# Side-chain swaps in a minibinder against a halobacterial DUF2087 protein

The target was a DUF2087 domain-containing protein from Halobacteria.

Target sequence: MTHALTYDRDPAAVFADCRDRGRLPRNDALELIVLERLLDDADVTVGETYQKAALNDRLDDAFDDATVRRELVNLGYLQYDNTTNEYTVVKTRLSEAEIRDTTRLADHARDLGVLD

Starting binder: SEAEEEMESDTVKYEFFVRMKEARSVEAFEEIREEIRRTVERLSLFSEARKRRLFRKLMRQVDKYLEFFLEELAAAQAQ

Predicted complex (target, then binder):
Amino acid sequence: MTHALTYDRDPAAVFADCRDRGRLPRNDALELIVLERLLDDADVTVGETYQKAALNDRLDDAFDDATVRRELVNLGYLQYDNTTNEYTVVKTRLSEAEIRDTTRLADHARDLGVLD
Amino acid sequence: SEAEEEMESDTVKYEFFVRMKEARSVEAFEEIREEIRRTVERLSLFSEARKRRLFRKLMRQVDKYLEFFLEELAAAQAQ
């Protein structure tokens, strides 16, 4: 089992707590769990392109949609085209290599438990 | 324009979200509040009403992320 963070809690409980508060977690490992759960619940298809409004309708409205979309783009789950205002789903999961290659996440690699 | 204002609003919200994730002291959260005030005051495209709404939204977000931080401290002390 990977190293537990200060939030040594069941992922489903983490998601429910964050949803009740309407905020993404501060911890990057827990944040990935929440974001990937949001993508699963949105029922998106890898390779498909969505207009901003259509994507927002699929995302759980307990969270700020602009923050979620921006995080999903910045972490590599989505690609954004500012000429069409559309989002393309690239992946719904990050691999260990992708986490290692993302500067922000690399600072928390042992906390994510996927690089140790 | 409305689109430009929405984009700028989204960018400001995101930038402060990142700052709040990385804050490691109560003092850091107080600095974020002051930076929010200065940043919102400089949004030349926004009406005063829009500045007020964005300011209130960001300040509520600071309060919530400070709650997260204080819970992290309490959990760490409990060992």

All structures and binding outcomes described here were computed, not measured.

## Glu6→Trp and Glu72→His

Predicted binding after these swaps was much weaker. Binder Glu6, in helix 1, had formed a salt bridge with target Lys52, and Glu72, in helix 3, another with target Arg26. Both negative charges were removed, and the variant could not be placed reliably on the target.

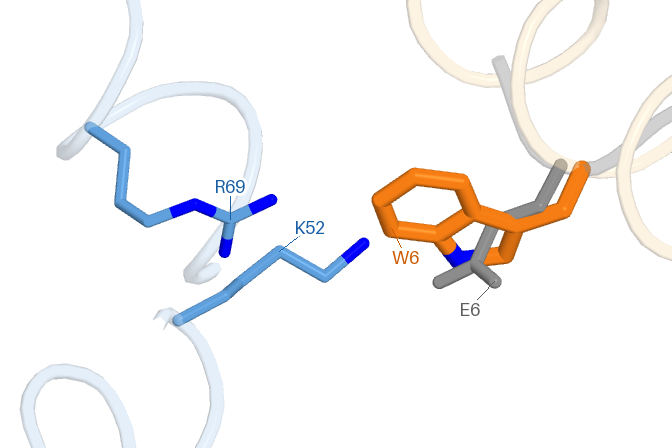
Glu6→Trp overlaid on the earlier pose near target Lys52 and Arg69, with the old side chain gray, the new one orange and target residues blue. Throughout, dashed lines are the polar contacts of just the one model drawn; the discussion ignores those that don't recur across predictions.

## Glu22→Ser and Glu72→Lys

Our model estimated that this pair sharply diminished binding. Binder Glu22 had only grazed target Arg26, whereas Glu72 had paired with it. Lysine would bring a like charge to that arginine, a plausible cause, though the binding geometry was unresolved.

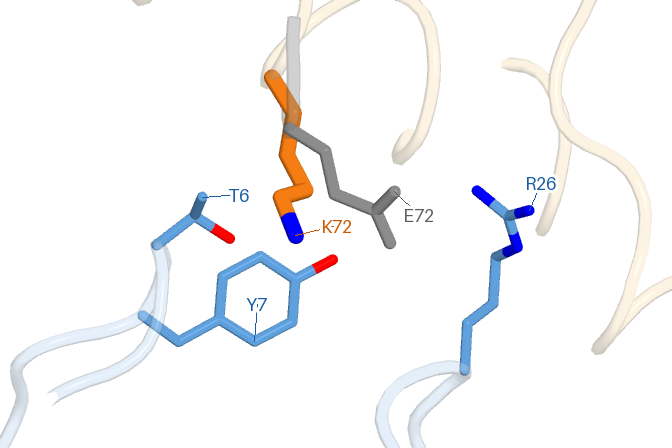
Glu72→Lys overlaid on the earlier pose near target Thr6, Tyr7 and Arg26.

## Tyr14→Phe and Arg60→Trp

This variant lost much of its predicted affinity. Binder Tyr14, in helix 1, had rested against target Thr67, Arg70 and Glu71 and hydrogen-bonded to Glu71 and Asn74. Phenylalanine lacks the hydroxyl for such bonds. Binder Arg60 had no lasting contact, but its replacement may also have mattered.

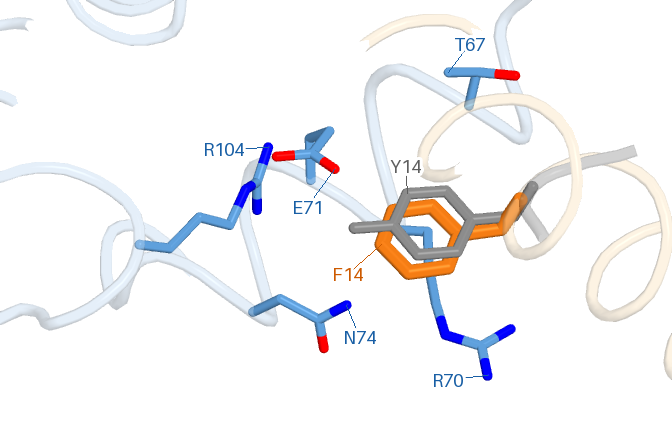
Tyr14→Phe beside target Thr67, Arg70, Glu71 and Asn74.

## Asp10→Tyr and Phe69→Leu

Compared with the working design, this binder showed a large loss of predicted affinity. Its Asp10 had touched target Ala66 and paired with Arg69, while its Phe69 had lain against target Arg26. Losing either the charge or the flat ring could explain why no dependable complex emerged.

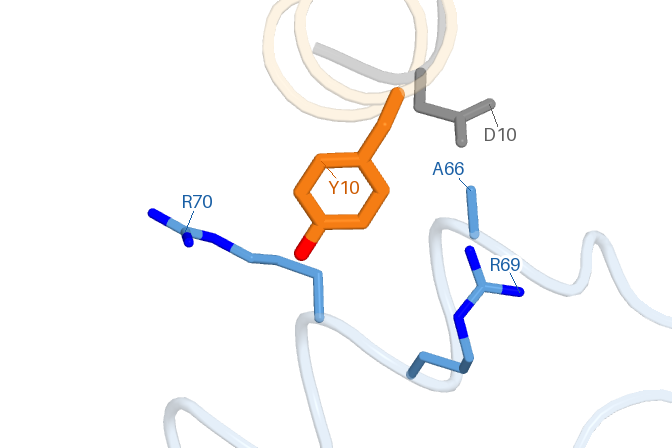
Asp10→Tyr beside target Ala66, Arg69 and Arg70.

## Tyr14→Ser and Phe17→Leu

Binding after these swaps was predicted to be far weaker. Binder Phe17, a helical turn beyond Tyr14, had nestled against target Leu24, Thr67 and Glu71. Shrinking both aromatic residues probably removed much of helix 1's contact surface.

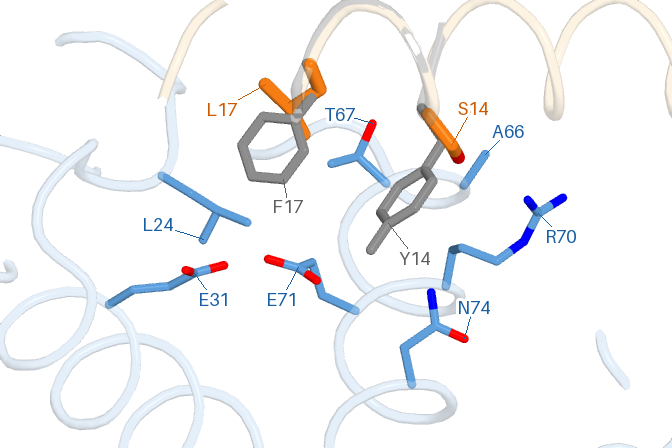
Tyr14→Ser and Phe17→Leu overlaid on the earlier pose near target Leu24, Thr67, Arg70, Glu71 and Asn74.

## Phe17→Arg

The model estimated that this single swap greatly diminished binding, and it left the binder's position uncertain. Although target Glu71 offered a possible charge partner, the site apparently needed a broad nonpolar ring against Leu24 and Thr67.

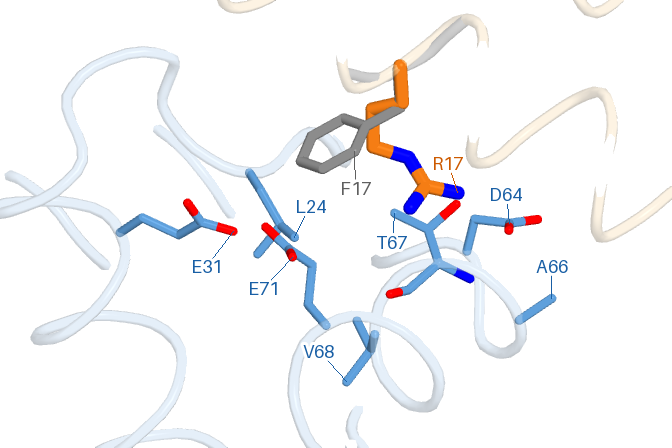
Phe17→Arg overlaid on the earlier pose near target Leu24, Thr67 and Glu71.

## Phe17→Arg and Glu72→Arg

The double-arginine variant lost predicted affinity heavily. Binder Glu72's attraction to target Arg26 became a potential repulsion, but Phe17→Arg was already damaging alone, so the second swap's cost could not be judged.

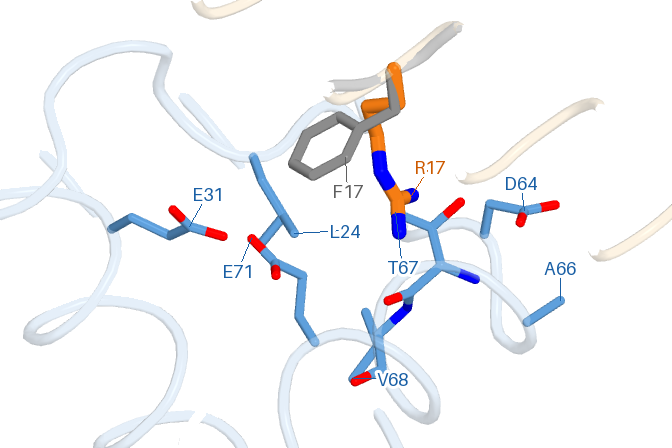
Phe17→Arg in the double variant, overlaid on the earlier pose near target Leu24, Thr67 and Glu71.

## Ala3→Arg and Lys13→Thr

Relative to the working design, this binder showed a large gain in predicted affinity. Its Ala3, near the start of helix 1, had made no lasting contact. The longer arginine hydrogen-bonded to the backbone of target Asn82 and leaned on Asn85. Binder Thr13 gave up lysine's salt bridge with target Asp64 and settled against Ala66. Both swaps entered the working design.

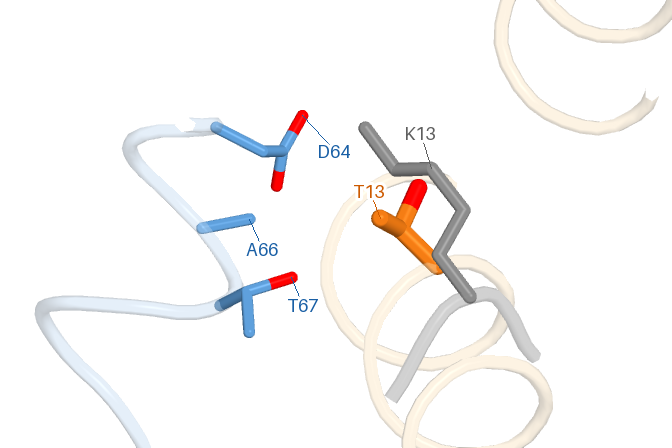
Lys13→Thr beside target Asp64, Ala66 and Thr67.

## Glu6→Pro and Gln61→Leu

Predicted binding after this pair was much weaker. Binder Pro6 only brushed target Lys52, losing the salt bridge, and proline can also distort a helix. In helix 3, Gln61 had skimmed target Asp64 and Thr67, while leucine pressed on Asp64, a poor chemical match. A new salt bridge from binder Glu67 to target Arg23 did not compensate.

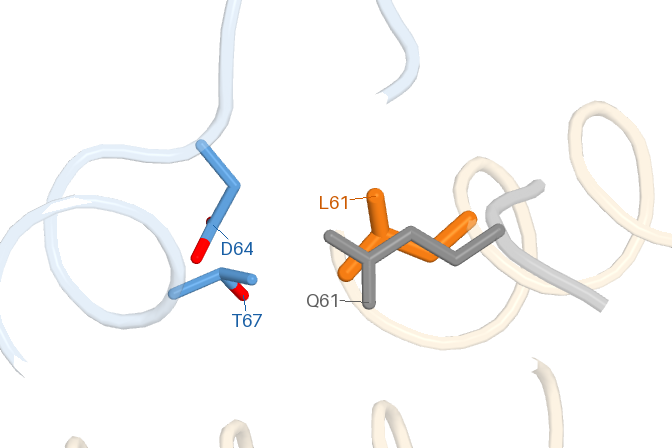
Gln61→Leu beside target Asp64 and Thr67.

## Lys21→Asp and Phe69→Tyr

Our model estimated that these swaps severely diminished binding. Binder Lys21, late in helix 1, had bridged to target Asp28 and Glu31 and contacted Arg26. Aspartate would face those acids with a like charge. The hydroxyl added at binder position 69, beside target Arg26, could not be assessed separately.

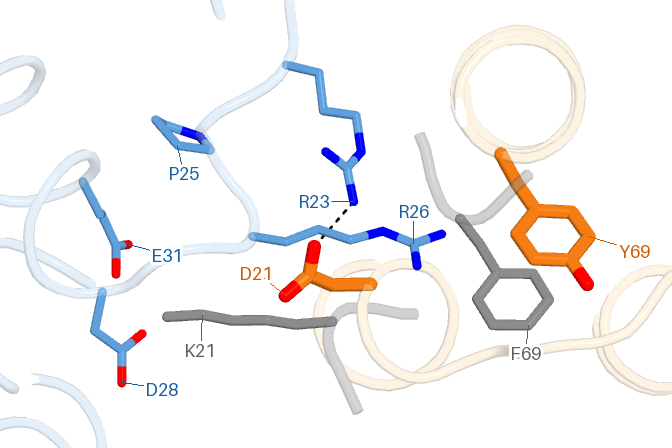
Lys21→Asp and Phe69→Tyr beside target Arg26, Asp28 and Glu31.

## Thr13→Ser

The serine variant lost a great deal of predicted affinity. Binder Thr13 had fitted against target Ala66, but serine kept no stable contact. The two differ by a methyl group, which suggested that this small nonpolar contact mattered considerably.

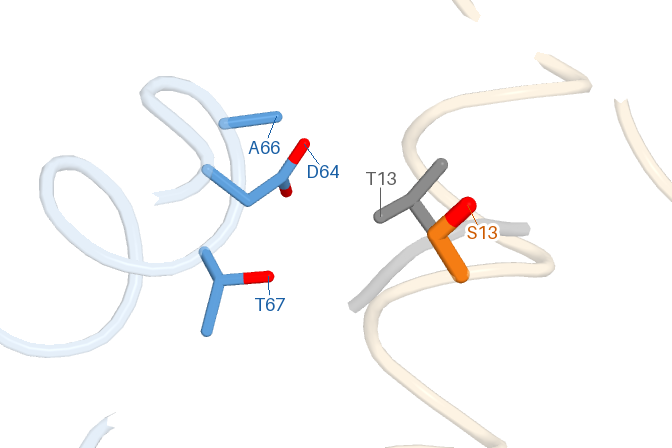
Thr13→Ser beside target Asp64, Ala66 and Thr67.

## Arg3→Gln

Against the working design, this binder showed a loss of predicted affinity. Its shorter, neutral Gln3 no longer held target Asn82 or Asn85, and its Thr13 slipped off Ala66. Helix 3 gained contacts with target Arg21 and Arg23, but arginine's reach was apparently worth more.

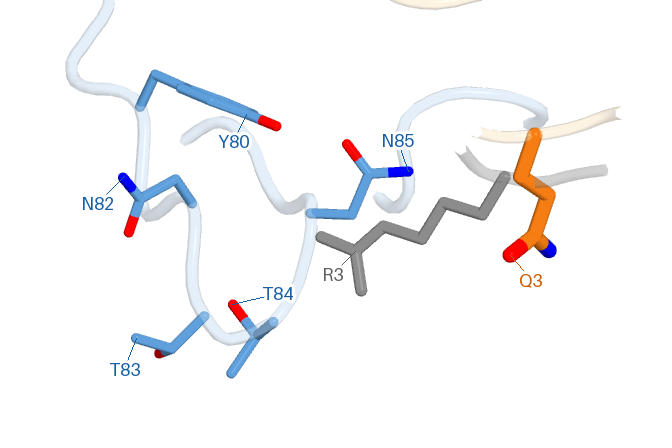
Arg3→Gln beside target Tyr80, Asn82 and Asn85.

## Tyr14→Trp and Lys21→Pro

Binding after these swaps was computed to be far weaker, with no trustworthy arrangement of the chains. Tryptophan lacked the binder tyrosine's hydroxyl for target Glu71 and Asn74. Proline removed the charge facing target Asp28 and Glu31, and may have disturbed the binder backbone that held Arg26.

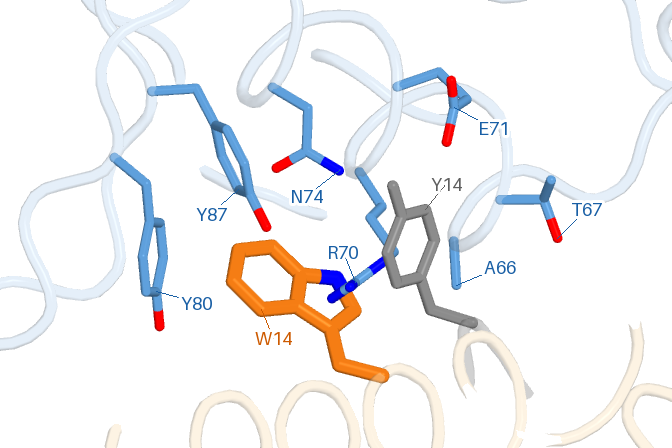
Tyr14→Trp beside target Arg70, Glu71 and Asn74.

## Glu67→Lys

The model estimated that this swap diminished binding. Binder Glu67, in helix 3, had only lightly touched target Arg21 and Arg23, and lysine made no lasting contact. Charge acts at a distance, so an acid probably suited this positive patch even without a firm salt bridge.

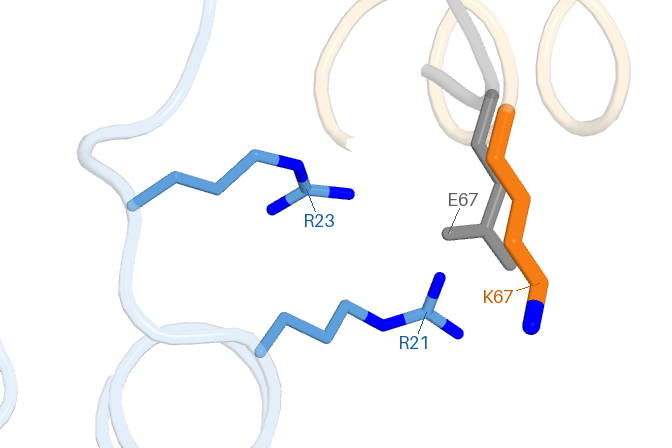
Glu67→Lys beside target Arg21 and Arg23.

## Tyr65→Ile and Phe69→Trp

This variant suffered a large drop in predicted affinity. Binder Tyr65 had lain against target Arg23 and Arg26 and hydrogen-bonded to the Leu24 backbone. Isoleucine offered neither ring nor hydroxyl, and tryptophan at binder position 69 may have crowded target Arg26. The modelled complex was too uncertain to tell.

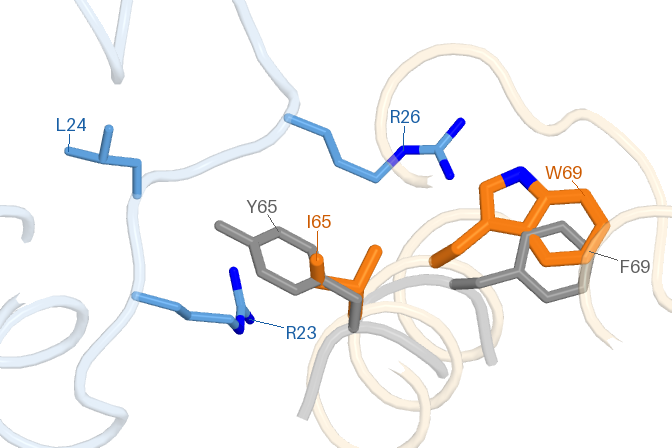
Tyr65→Ile and Phe69→Trp beside target Arg23, Leu24 and Arg26.

## Val18→Arg

Compared with the working design, this binder showed a gain in predicted affinity. Its Val18, in helix 1, had no stable partner. Arginine reached target Glu71 to form a salt bridge and lay against Arg104, apparently tolerating the like charge. Binder Lys64 also gained a hydrogen bond to the target Gly22 backbone, and binder Glu67 paired with target Arg23. The swap was kept.

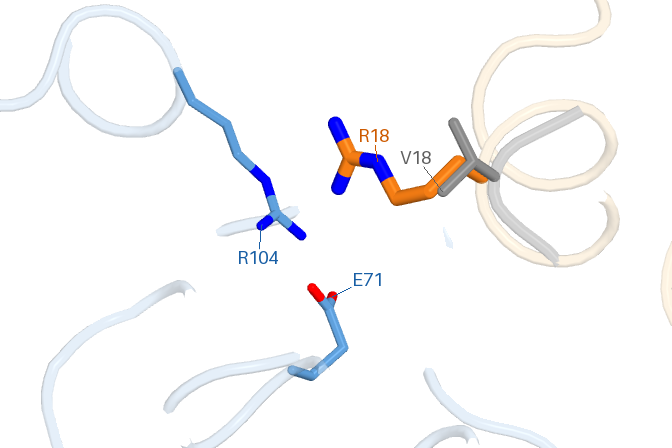
Val18→Arg beside target Glu71 and Arg104.

## Asp10→Val and Thr11→Trp

Predicted binding after this pair was much weaker. Binder Asp10 had by now been pairing with target Lys52 and Arg69, and binder Thr11 had hydrogen-bonded to target Arg70. Two hydrophobic replacements probably suited this basic surface poorly.

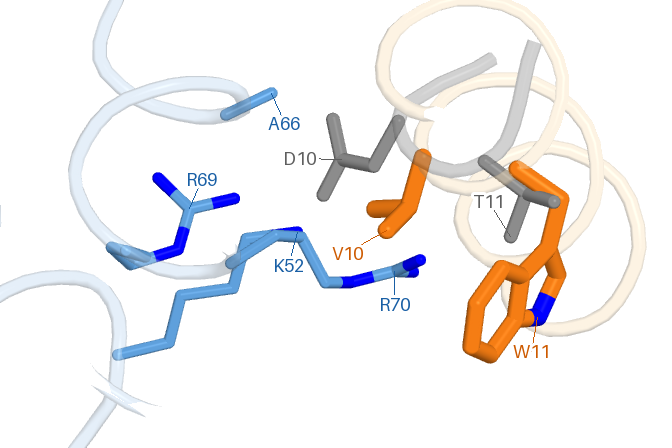
Asp10→Val and Thr11→Trp overlaid on the earlier pose near target Lys52, Arg69 and Arg70.

## Thr11→Tyr and Gln61→Lys

Our model estimated that these swaps greatly diminished binding. A bulky ring again replaced the small binder residue bonded to target Arg70. Binder Gln61 had only skimmed target Asp64 and Thr67, and without a reliable structure the swaps' effects could not be separated.

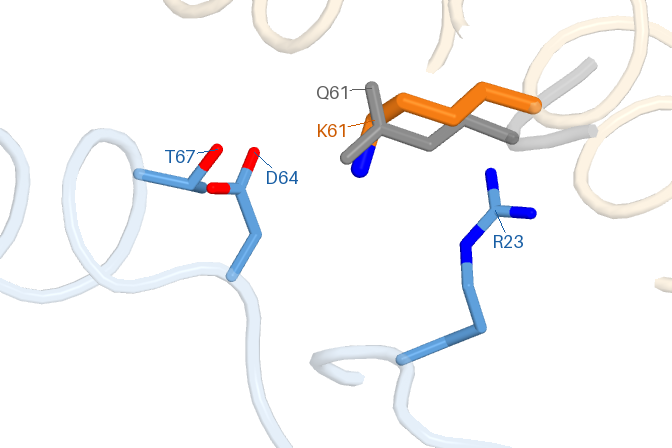
Gln61→Lys beside target Arg23, Asp64 and Thr67.

## Glu22→Tyr and Phe68→Ala

This variant gained predicted affinity. Binder Glu22 had scarcely reached target Arg26, whereas tyrosine hydrogen-bonded to Asp28 and Arg104. Binder Phe68 had covered target Arg23, Pro25 and Arg26, and alanine retained only Arg23. Binder Lys57 and Lys64 gained packing against target Asp64 and Arg23, respectively, while binder Arg18 lost its bridge to target Glu71. Both swaps were kept, though neither was tested alone.

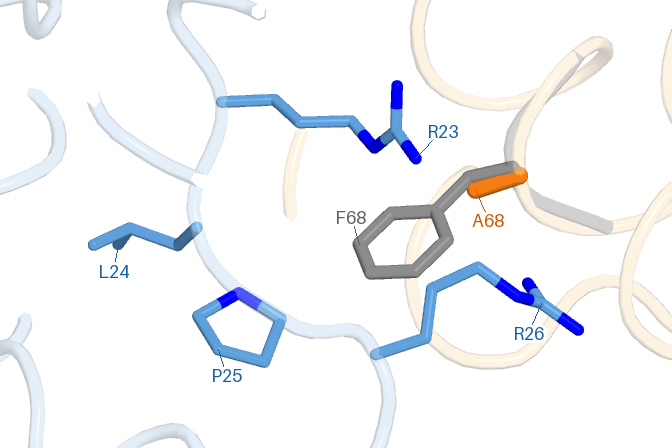
Phe68→Ala beside target Arg23, Pro25 and Arg26.

## The final design

The best design carried Ala3→Arg, Lys13→Thr, Val18→Arg, Glu22→Tyr and Phe68→Ala. Its interface was modelled with confidence, and its predicted binding far exceeded the starting binder's.

Final sequence: SEREEEMESDTVTYEFFRRMKYARSVEAFEEIREEIRRTVERLSLFSEARKRRLFRKLMRQVDKYLEAFLEELAAAQAQ

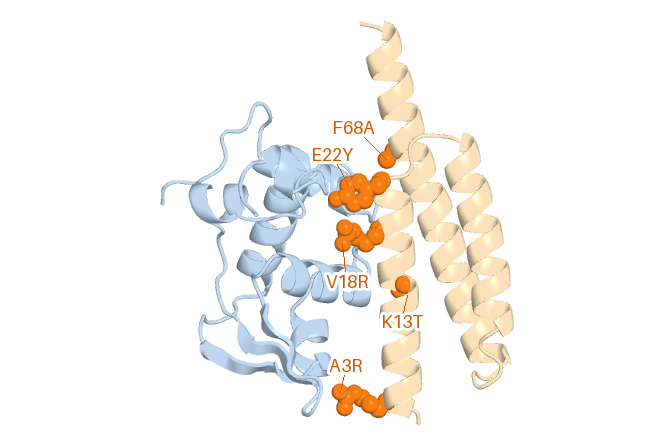
The final complex, with the target pale blue, the binder pale orange and side chains that differ from the start as orange spheres.

## What the target wants from a binder

In helix 1, the predictions favored a phenylalanine at 17 against target Leu24, Thr67 and Glu71, and threonine over serine at 13 against target Ala66. They also favored arginine at 3, reaching target Tyr80, Asn82 and Asn85, and at 18, finally lying against target Arg104 and pairing with Asp107. Single swaps supported each of these choices.

Paired swaps suggested keeping binder Tyr14 for target Glu71 and Asn74, and binder Lys21 for target Asp28 and Glu31. They likewise pointed to acids at binder positions 6 and 10 for target Lys52 and Arg69, a small polar residue at 11 for target Arg70, and possibly tyrosine at 22 for target Asp28 and Arg104.

In helix 3, the favored design met target Arg21, Arg23 and Arg26 with rings at 65 and 69 and glutamates at 67, 71 and 72, while a ring at 68 appeared dispensable. The predictions argued against positive charge facing those arginines and against arginine at binder position 17. More tentatively, they disfavored prolines in helix 1 and bulky or hydrophobic replacements for its polar contacts.